# A nanobody against the lipoprotein TssJ, edit by edit

The surface this nanobody covers is a patchwork of strands, loops and a short helix, with hydrophobic side chains lying among charged and polar ones. It belongs to TssJ, a type VI secretion system lipoprotein from the Bacteroidota/Chlorobiota group. All structures and binding effects described here are computed, and none is measured.

Target sequence: MKKNIHYILIFSFLIFFIEGCDEGISPEEEPLVAEAHGIEGTLYFTNWPPADSVIDLRLVAFLNYPPVDIISEVLQGRAKYTDKLPYGVDSINFTLILNPLPADTIRCIAVGQQFGNNIQEDWRLVGVYYTPGDSSFPGRVFIPPDSIVGGINIKVDYKKLPPQP

Starting nanobody: QVQLVESGGGLVQAGGSLRLSCAASGSISSDYLMGWYRQAPGKQRELVAAINDNGSTGYADSVKGRFTISRDNAKNTVYLQMNSLKPGDTAVYYCNLKDMSTGDGPFYWGQGTQVTVSS

Structure prediction before any mutation:
């Protein structure tokens, strides 16, 4: 299954060029401009629980806060998420494309874990992004047009789980 | 593209059982959520049961203990066993698959199969 990337920009070319009339060029060259919006950063993990309790693991961007629960927000389009994250690594870089949004504010970015076989009730947040210097509330992130916002780093310490919303 | 074909609906007396099947074909992601939704006349479509690629399940409260979702990966088929049926279970039942491999993965829907529970 492939994502469809929609091109928002369409522009008309003027036929006349400064350097003379040597060649009429087809307008396509502009590479495309399939512009990406999103976030990227690094997740750091310590104190992993047993592997069989980490059934699914994802970086999740919530467009609303507090979320009702992870799966409900996903099913209603109010949460976006990465592919499954690997178990047992010390760290991993991630990129989450939020395609295509002209601009968006993410209200909470977190690492979510499925820890049991009830798909609705057995998810928890195991790490939350905080704005540097302020860990009292989940960090909000505004994504400018055509931008991927970096520096979204989350420490996941399984001995110190965040408050569950 | 994914296509979903439901079968197994019909008319049944209250207290009876039915088993719905949903066969999936096409380019099916290995990371998915499949399930059953239902819609009675004049009501909104509601989730009944779901199962994902790792076999985890979930149920609406109104069907817990009576309905069981299961899958046969070799046939790409999901089943809904419906026991102790009540007239309130009367609805069109839809199979659904959500591709979970990306945050924007699409939903796919079957055509629906009618379940009618008579008193």
């Amino acid at each position: 299954m492939k994502k469809n990337i929609h091109y928002i920009l369409i522009f008309s070319f003027l036929i006349f060029f400064i350097e003379g009339c040597d060649e009429g060029i087809s307008p396509e060259e502009e590479p495309l401009v399939a512009e990406a919006h999103g976030i990227e950063g690094t997740l750091y993990f310590t104190n992993w629980p047993p592997a069989d309790s980490v059934i699914d693991l994802r970086l999740v961007a919530f467009l609303n806060y507090p979320p009702v629960d992870i799966i409900s927000e996903v099913l209603q389009g109010r949460a976006k998420y990465t592919d499954k994250l690997p178990y047992g690594v010390d760290s991993i870089n991630f990129t989450l494309i939020l395609n295509p949004l002209p601009a968006d504010t993410i209200r909470c970015i977190a690492v979510g874990q499925q820890f049991g076989n009830n798909i609705q009730e057995d998810w928890r947040l195991v790490g939350v992004y905080y704005t540097p210097g302020d860990s009292s509330f989940p960090g909000r992130v505004f994504i400018p047009p055509d931008s991927i916002v970096g520096g979204i780093n989350i420490k996941v310490d399984y001995k110190k789980l965040p408050p569950q919303p | 593209q994914v296509q979903l074909v439901e079968s197994g609906g019909g008319l049944v007396q209250a207290g009876g059982s039915l088993r719905l099947s949903c066969a999936a074909s096409g380019s099916i992601s290995s990371d998915y959520l499949m399930g059953w939704y239902r819609q009675a006349p004049g009501k909104q479509r509601e989730l009944v049961a779901a199962i994902n690629d790792n076999g985890s399940t979930g149920y609406a409260d109104s069907v817990k203990g009576r309905f069981t979702i299961s899958r046969d990966n070799a046939k790409n088929t999901v089943y809904l066993q419906m026991n102790s049926l009540k007239p309130g279970d009367t609805a069109v039942y839809y199979c659904n698959l959500k591709d979970m491999s990306t945050g924007d993965g699409p939903f796919y829907w079957g055509q629906g199969t009618q379940v009618t529970v008579s008193s």

Residues are numbered sequentially along each chain, without an antibody numbering scheme. The binder's CDR1 reaches target R58 and L75. Its CDR2 lies along target Q114 to Q120, and its CDR3 meets target V74, L75, K80 and Y81. Each round edits the reference, meaning the best design so far.

## Round 1: G58L

Here is the prediction for G58L: binding is sharply down. Binder G58, in CDR2, only grazes target I119 and Q120, and with leucine the complex cannot be modelled reliably. Glycine has no side chain and allows unusual backbone angles, so leucine may cost either clearance or a needed conformation.

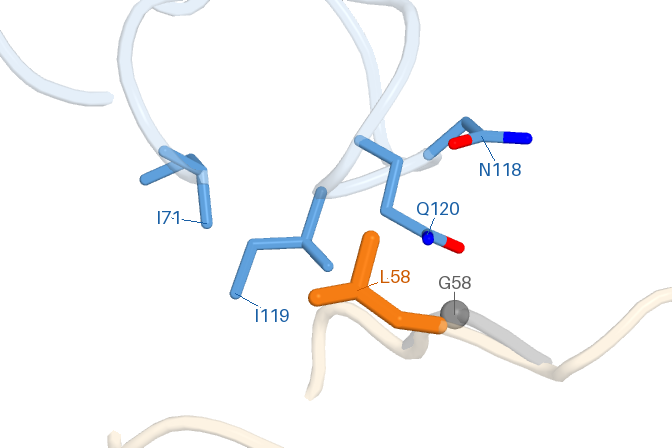
G58L laid onto the reference pose near target I119 and Q120, with the old side chain gray, the new one orange and target residues blue. Dashes in these pictures mark polar contacts in a single prediction; only those that persist from model to model count as bonds in the text.

## Round 2: D104N

The D104N mutant should bind less avidly than the reference. Binder D104, in CDR3, forms a salt bridge with target K80, whereas the variant has no dependable placement. Asparagine keeps the size and removes the charge, which suggests that the charge is what counts.

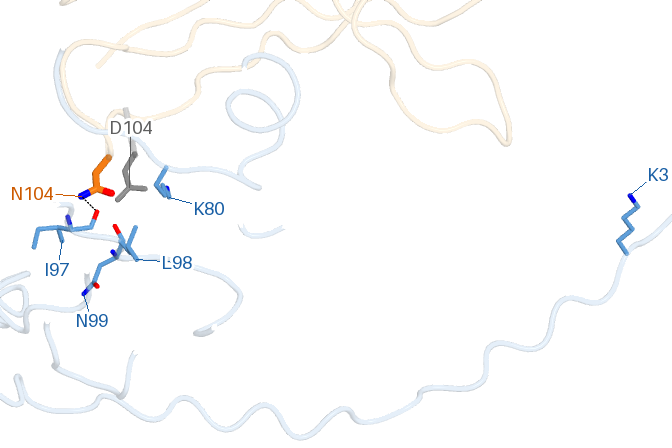
D104N with target residues including K80 and N99.

## Round 3: D31E

With D31E, binding is expected to decrease. Binder D31, in CDR1, forms a salt bridge with target R58 while sitting near the like charge of target D56. Glutamate keeps the bridge, escapes that neighbor and rests against target K84. These changes look favorable, so the contacts do not explain the loss.

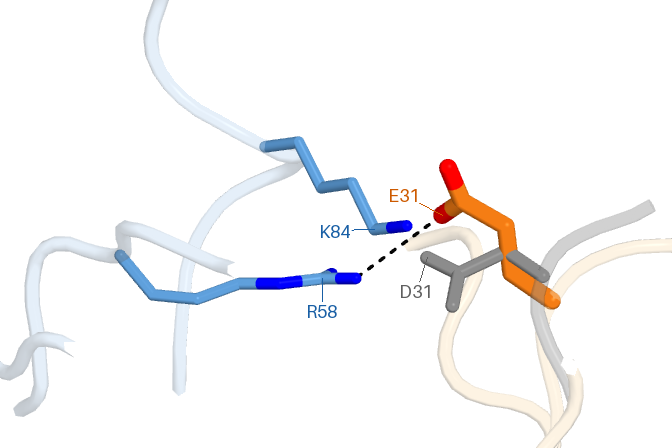
D31E with target R58 and K84.

## Round 4: N54M

On this prediction, N54M makes binding much weaker. Binder N54, in CDR2, lies against target I55 and hydrogen-bonds to target Q114. The methionine variant yields no trustworthy arrangement. Methionine might suit the isoleucine, but it probably cannot replace a compact amide as a partner for the glutamine.

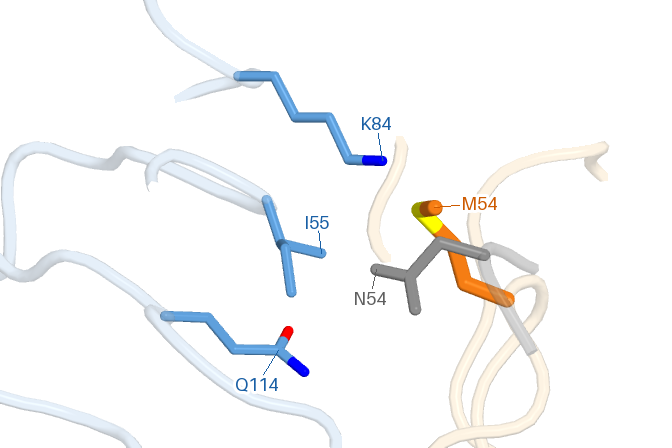
N54M with target I55, K84 and Q114.

## Round 5: K98R

With K98R, the modelled binder holds the target less firmly. Binder K98, in CDR3, only brushes target V74 and Y81, yet arginine leaves the binding geometry uncertain. The positive charge is retained, so the broader guanidinium group may be the difficulty.

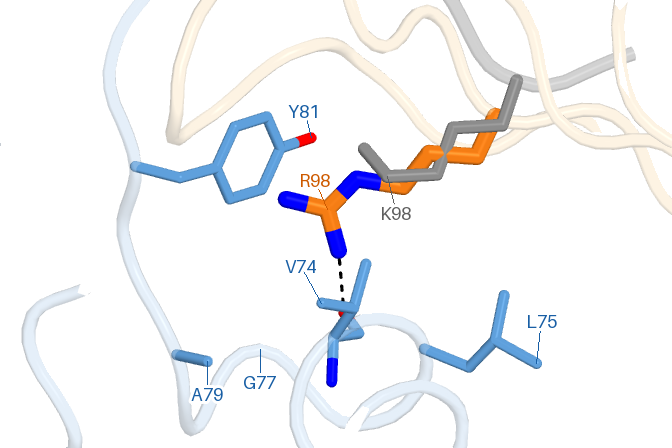
K98R with target residues including V74, L75 and Y81.

## Round 6: S56R

For S56R, the computed call is a steep fall in binding. Binder S56, in CDR2, hydrogen-bonds to target Q114 and nestles against target N117 and I119. No convincing complex emerges with arginine, which is probably too large for a site that serine occupies closely.

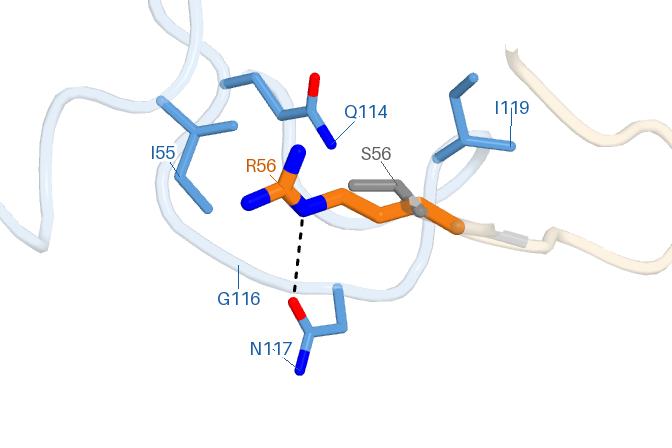
S56R with target residues including Q114, N117 and I119.

## Round 7: G58P

The G58P mutant should bind far less avidly. Glycine's light touch on target I119 and Q120 gives way to an unreliable model. Proline adds bulk, restricts the backbone and removes its amide hydrogen, any of which could disturb the neighboring binder T57 and its backbone bonds to target N117 and I119.

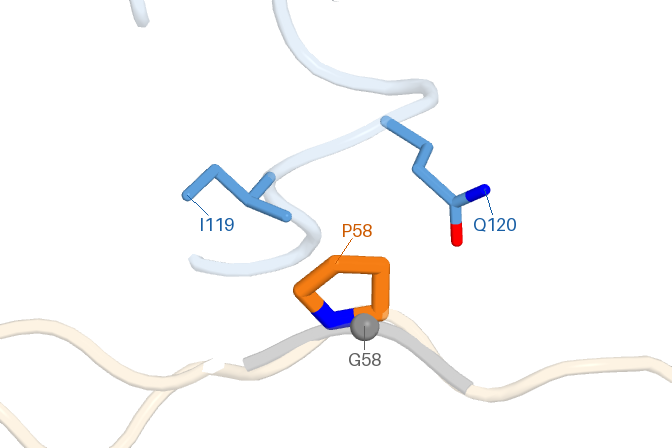
G58P laid onto the reference pose beside target I119 and Q120.

## Round 8: F107Q

With F107Q, binding is expected to increase greatly. Binder F107, in CDR3, leans on target L75, while glutamine hydrogen-bonds to that residue's backbone. Binder K98 now packs against L75, and binder Y59 loses its backbone hydrogen bond to target Q120.

Even a hydrophobic residue offers polar backbone atoms, and a slimmer, polar side chain may suit this spot better than a ring. F107Q is carried forward as the reference.

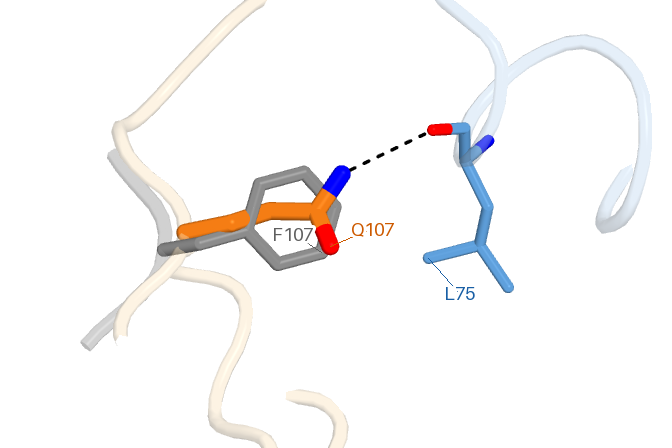
F107Q beside target L75.

## Round 9: G105R

On this prediction, G105R makes binding stronger. Binder G105, in CDR3, skims target Y81, and arginine makes no lasting contact with the target. Elsewhere, binder T102 settles against target D83, and binder N54 shows its hydrogen bond to target Q114 again. Two hydrogen bonds go: binder G103 to target Y81, and binder Q107 to target L75.

The benefit may be indirect, through the shape of the loop. It also suggests that the Q107 bond is dispensable. The reference becomes G105R/F107Q.

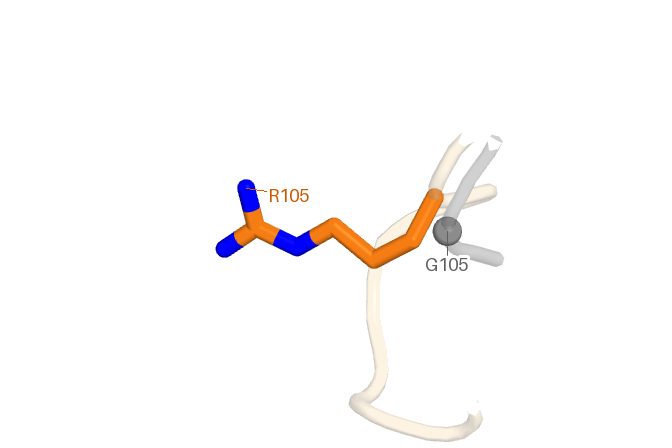
G105R, with no target residue close enough to be drawn.

## Round 10: L33I

With L33I, the modelled grip on the target loosens. Binder L33, in CDR1, packs against target L75, whereas isoleucine meets target I119. Binder Y59 regains its bond to target Q120 and binder M100 touches target Y81, but binder D104 no longer packs against target K80. The two isomers are equally large, so the position of the branch probably matters.

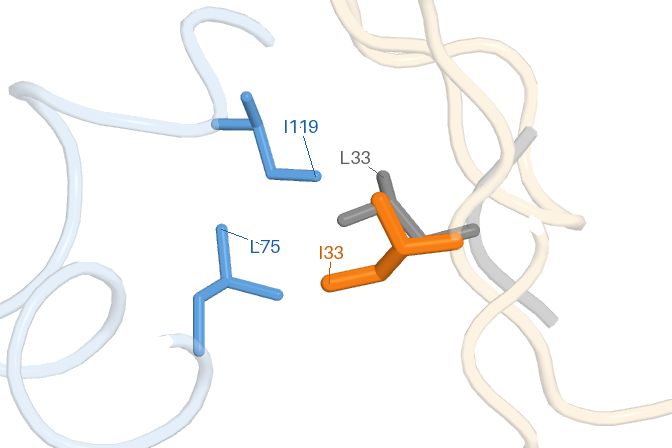
L33I with target L75 and I119.

## Round 11: S101Y

The prediction for S101Y is that binding is far down. At this CDR3 position, serine and tyrosine both make only glancing contact with target Y81 and D83. Binder N54 loses its hydrogen bond to target Q114, and binder D104 its packing against target K80. The ring may shift the binder while adding nothing useful itself.

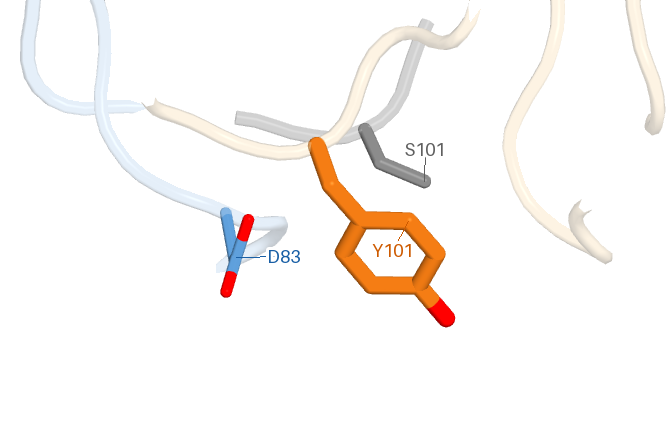
S101Y near target D83.

## Round 12: S56T

The S56T mutant should bind much less avidly. Threonine keeps serine's hydrogen bond to target Q114 and its contact with target N117, but loses target I119. Binder N54 lets go of Q114, and binder D61 approaches the like charge of target E121, although binder Q107 recovers its bond to target L75. Taken with S56R, this suggests that even one extra methyl group is too much here.

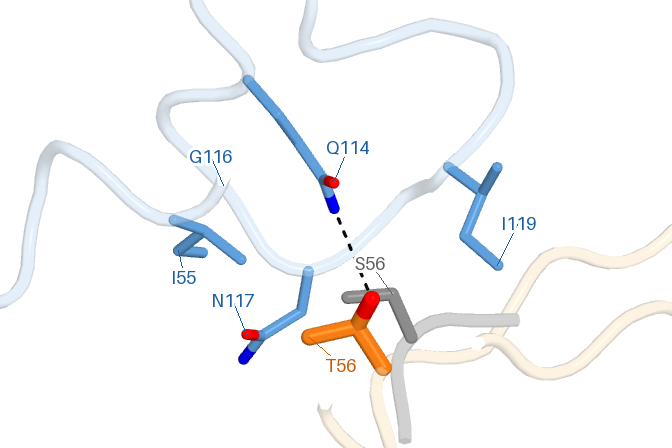
S56T with target residues including Q114, N117 and I119.

## Round 13: G58L

When G58L is tried on the current reference, binding is expected to drop heavily. Glycine still just reaches target I119 and Q120, and leucine again leaves the binder's placement unresolved. The CDR3 edits evidently do not relieve this constraint in CDR2.

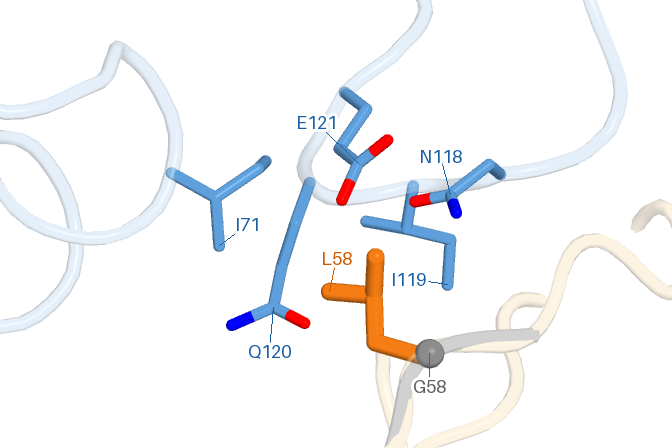
G58L laid onto the reference pose near target I119, Q120 and E121.

## Round 14: M100Q

On this prediction, M100Q makes binding much weaker. Binder M100, in CDR3, packs against target V74, and its backbone hydrogen-bonds to target R58. The glutamine variant gives no reliable complex. Glutamine has similar length and could make the same backbone bond, so the likely loss is hydrophobic packing.

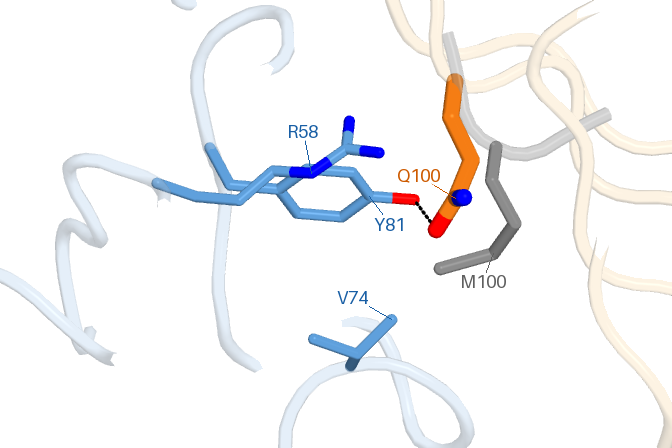
M100Q with target R58, V74 and Y81.

## Round 15: Y59R

With Y59R, the modelled binder holds the target about as firmly as before. Binder Y59, in CDR2, scarcely meets target Q120, while R59 bonds to it through the backbone. Tyrosine makes that same bond in other designs, so it says little about the side chain. The edit is not kept.

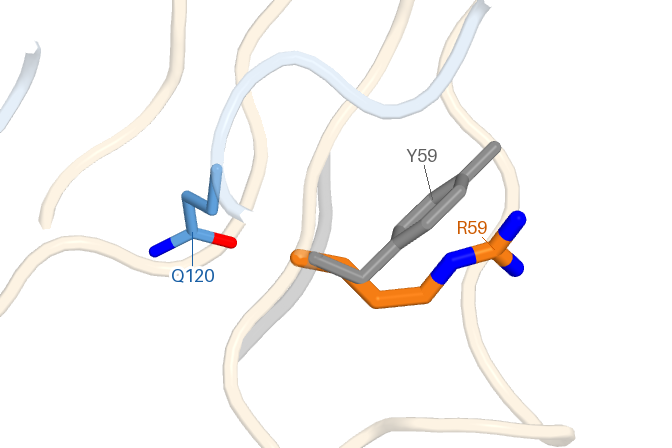
Y59R beside target Q120.

## Round 16: G58V

The computed call for G58V is a large loss of binding. Valine replaces glycine's faint contact with target I119 and Q120, and the model settles on no credible pose. Leucine, proline and valine all fare badly, consistent with a need for glycine's small size or its backbone freedom.

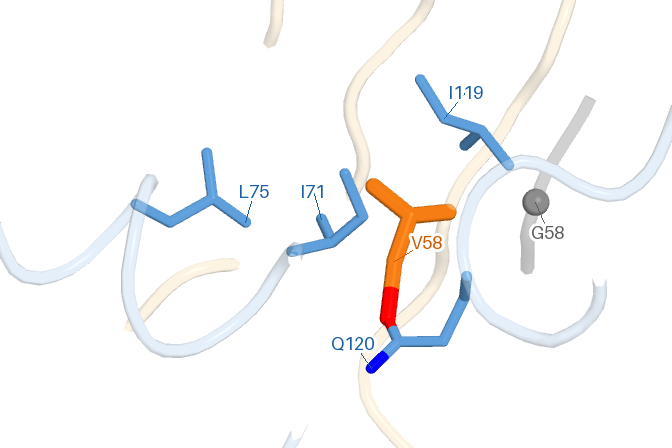
G58V laid onto the reference pose with target I71, L75, I119 and Q120.

## The resulting design

The best design is G105R/F107Q, predicted to bind far better than the starting nanobody, with a confidently modelled interface.

Final sequence: QVQLVESGGGLVQAGGSLRLSCAASGSISSDYLMGWYRQAPGKQRELVAAINDNGSTGYADSVKGRFTISRDNAKNTVYLQMNSLKPGDTAVYYCNLKDMSTGDRPQYWGQGTQVTVSS

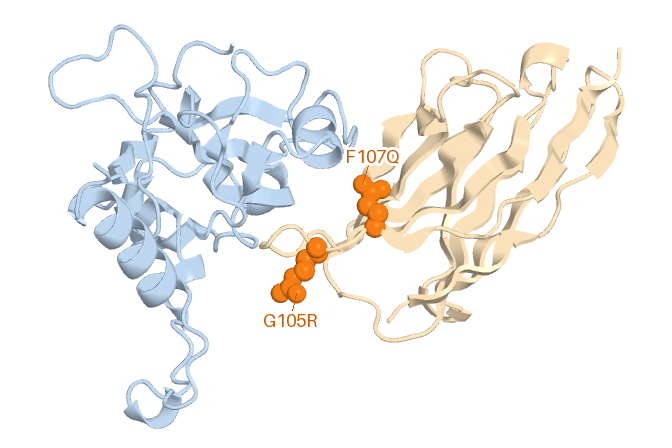
The whole final complex, with the target pale blue, the binder pale orange and the side chains that differ from the start as orange spheres.

## What this target wants

The predictions favor a compact CDR2 against target Q114 to Q120. Binder N54 and S56 supply small polar partners for Q114, binder T57 pairs backbones with N117 and I119, and binder position 58 does best as glycine. Hydrophobic contact is favored from binder L33 to target L75 and from binder M100 to target V74.

Among charged contacts, the models prefer aspartate at binder 31 and 104, facing target R58 and K80. Salt bridges from binder D53 to target K84 and from framework K64 to target E121 are also present, though untested. In CDR3, glutamine at 107 and arginine at 105 are favored, although neither makes a firm contact in the final model.

The predictions argue against added bulk at binder 54, 56, 58 and 101, against a polar replacement at 100, and against removing the charge at 104. They also disfavor the seemingly conservative D31E, L33I, K98R and S56T, which suggests that this surface needs the exact shape as well as the matching chemistry.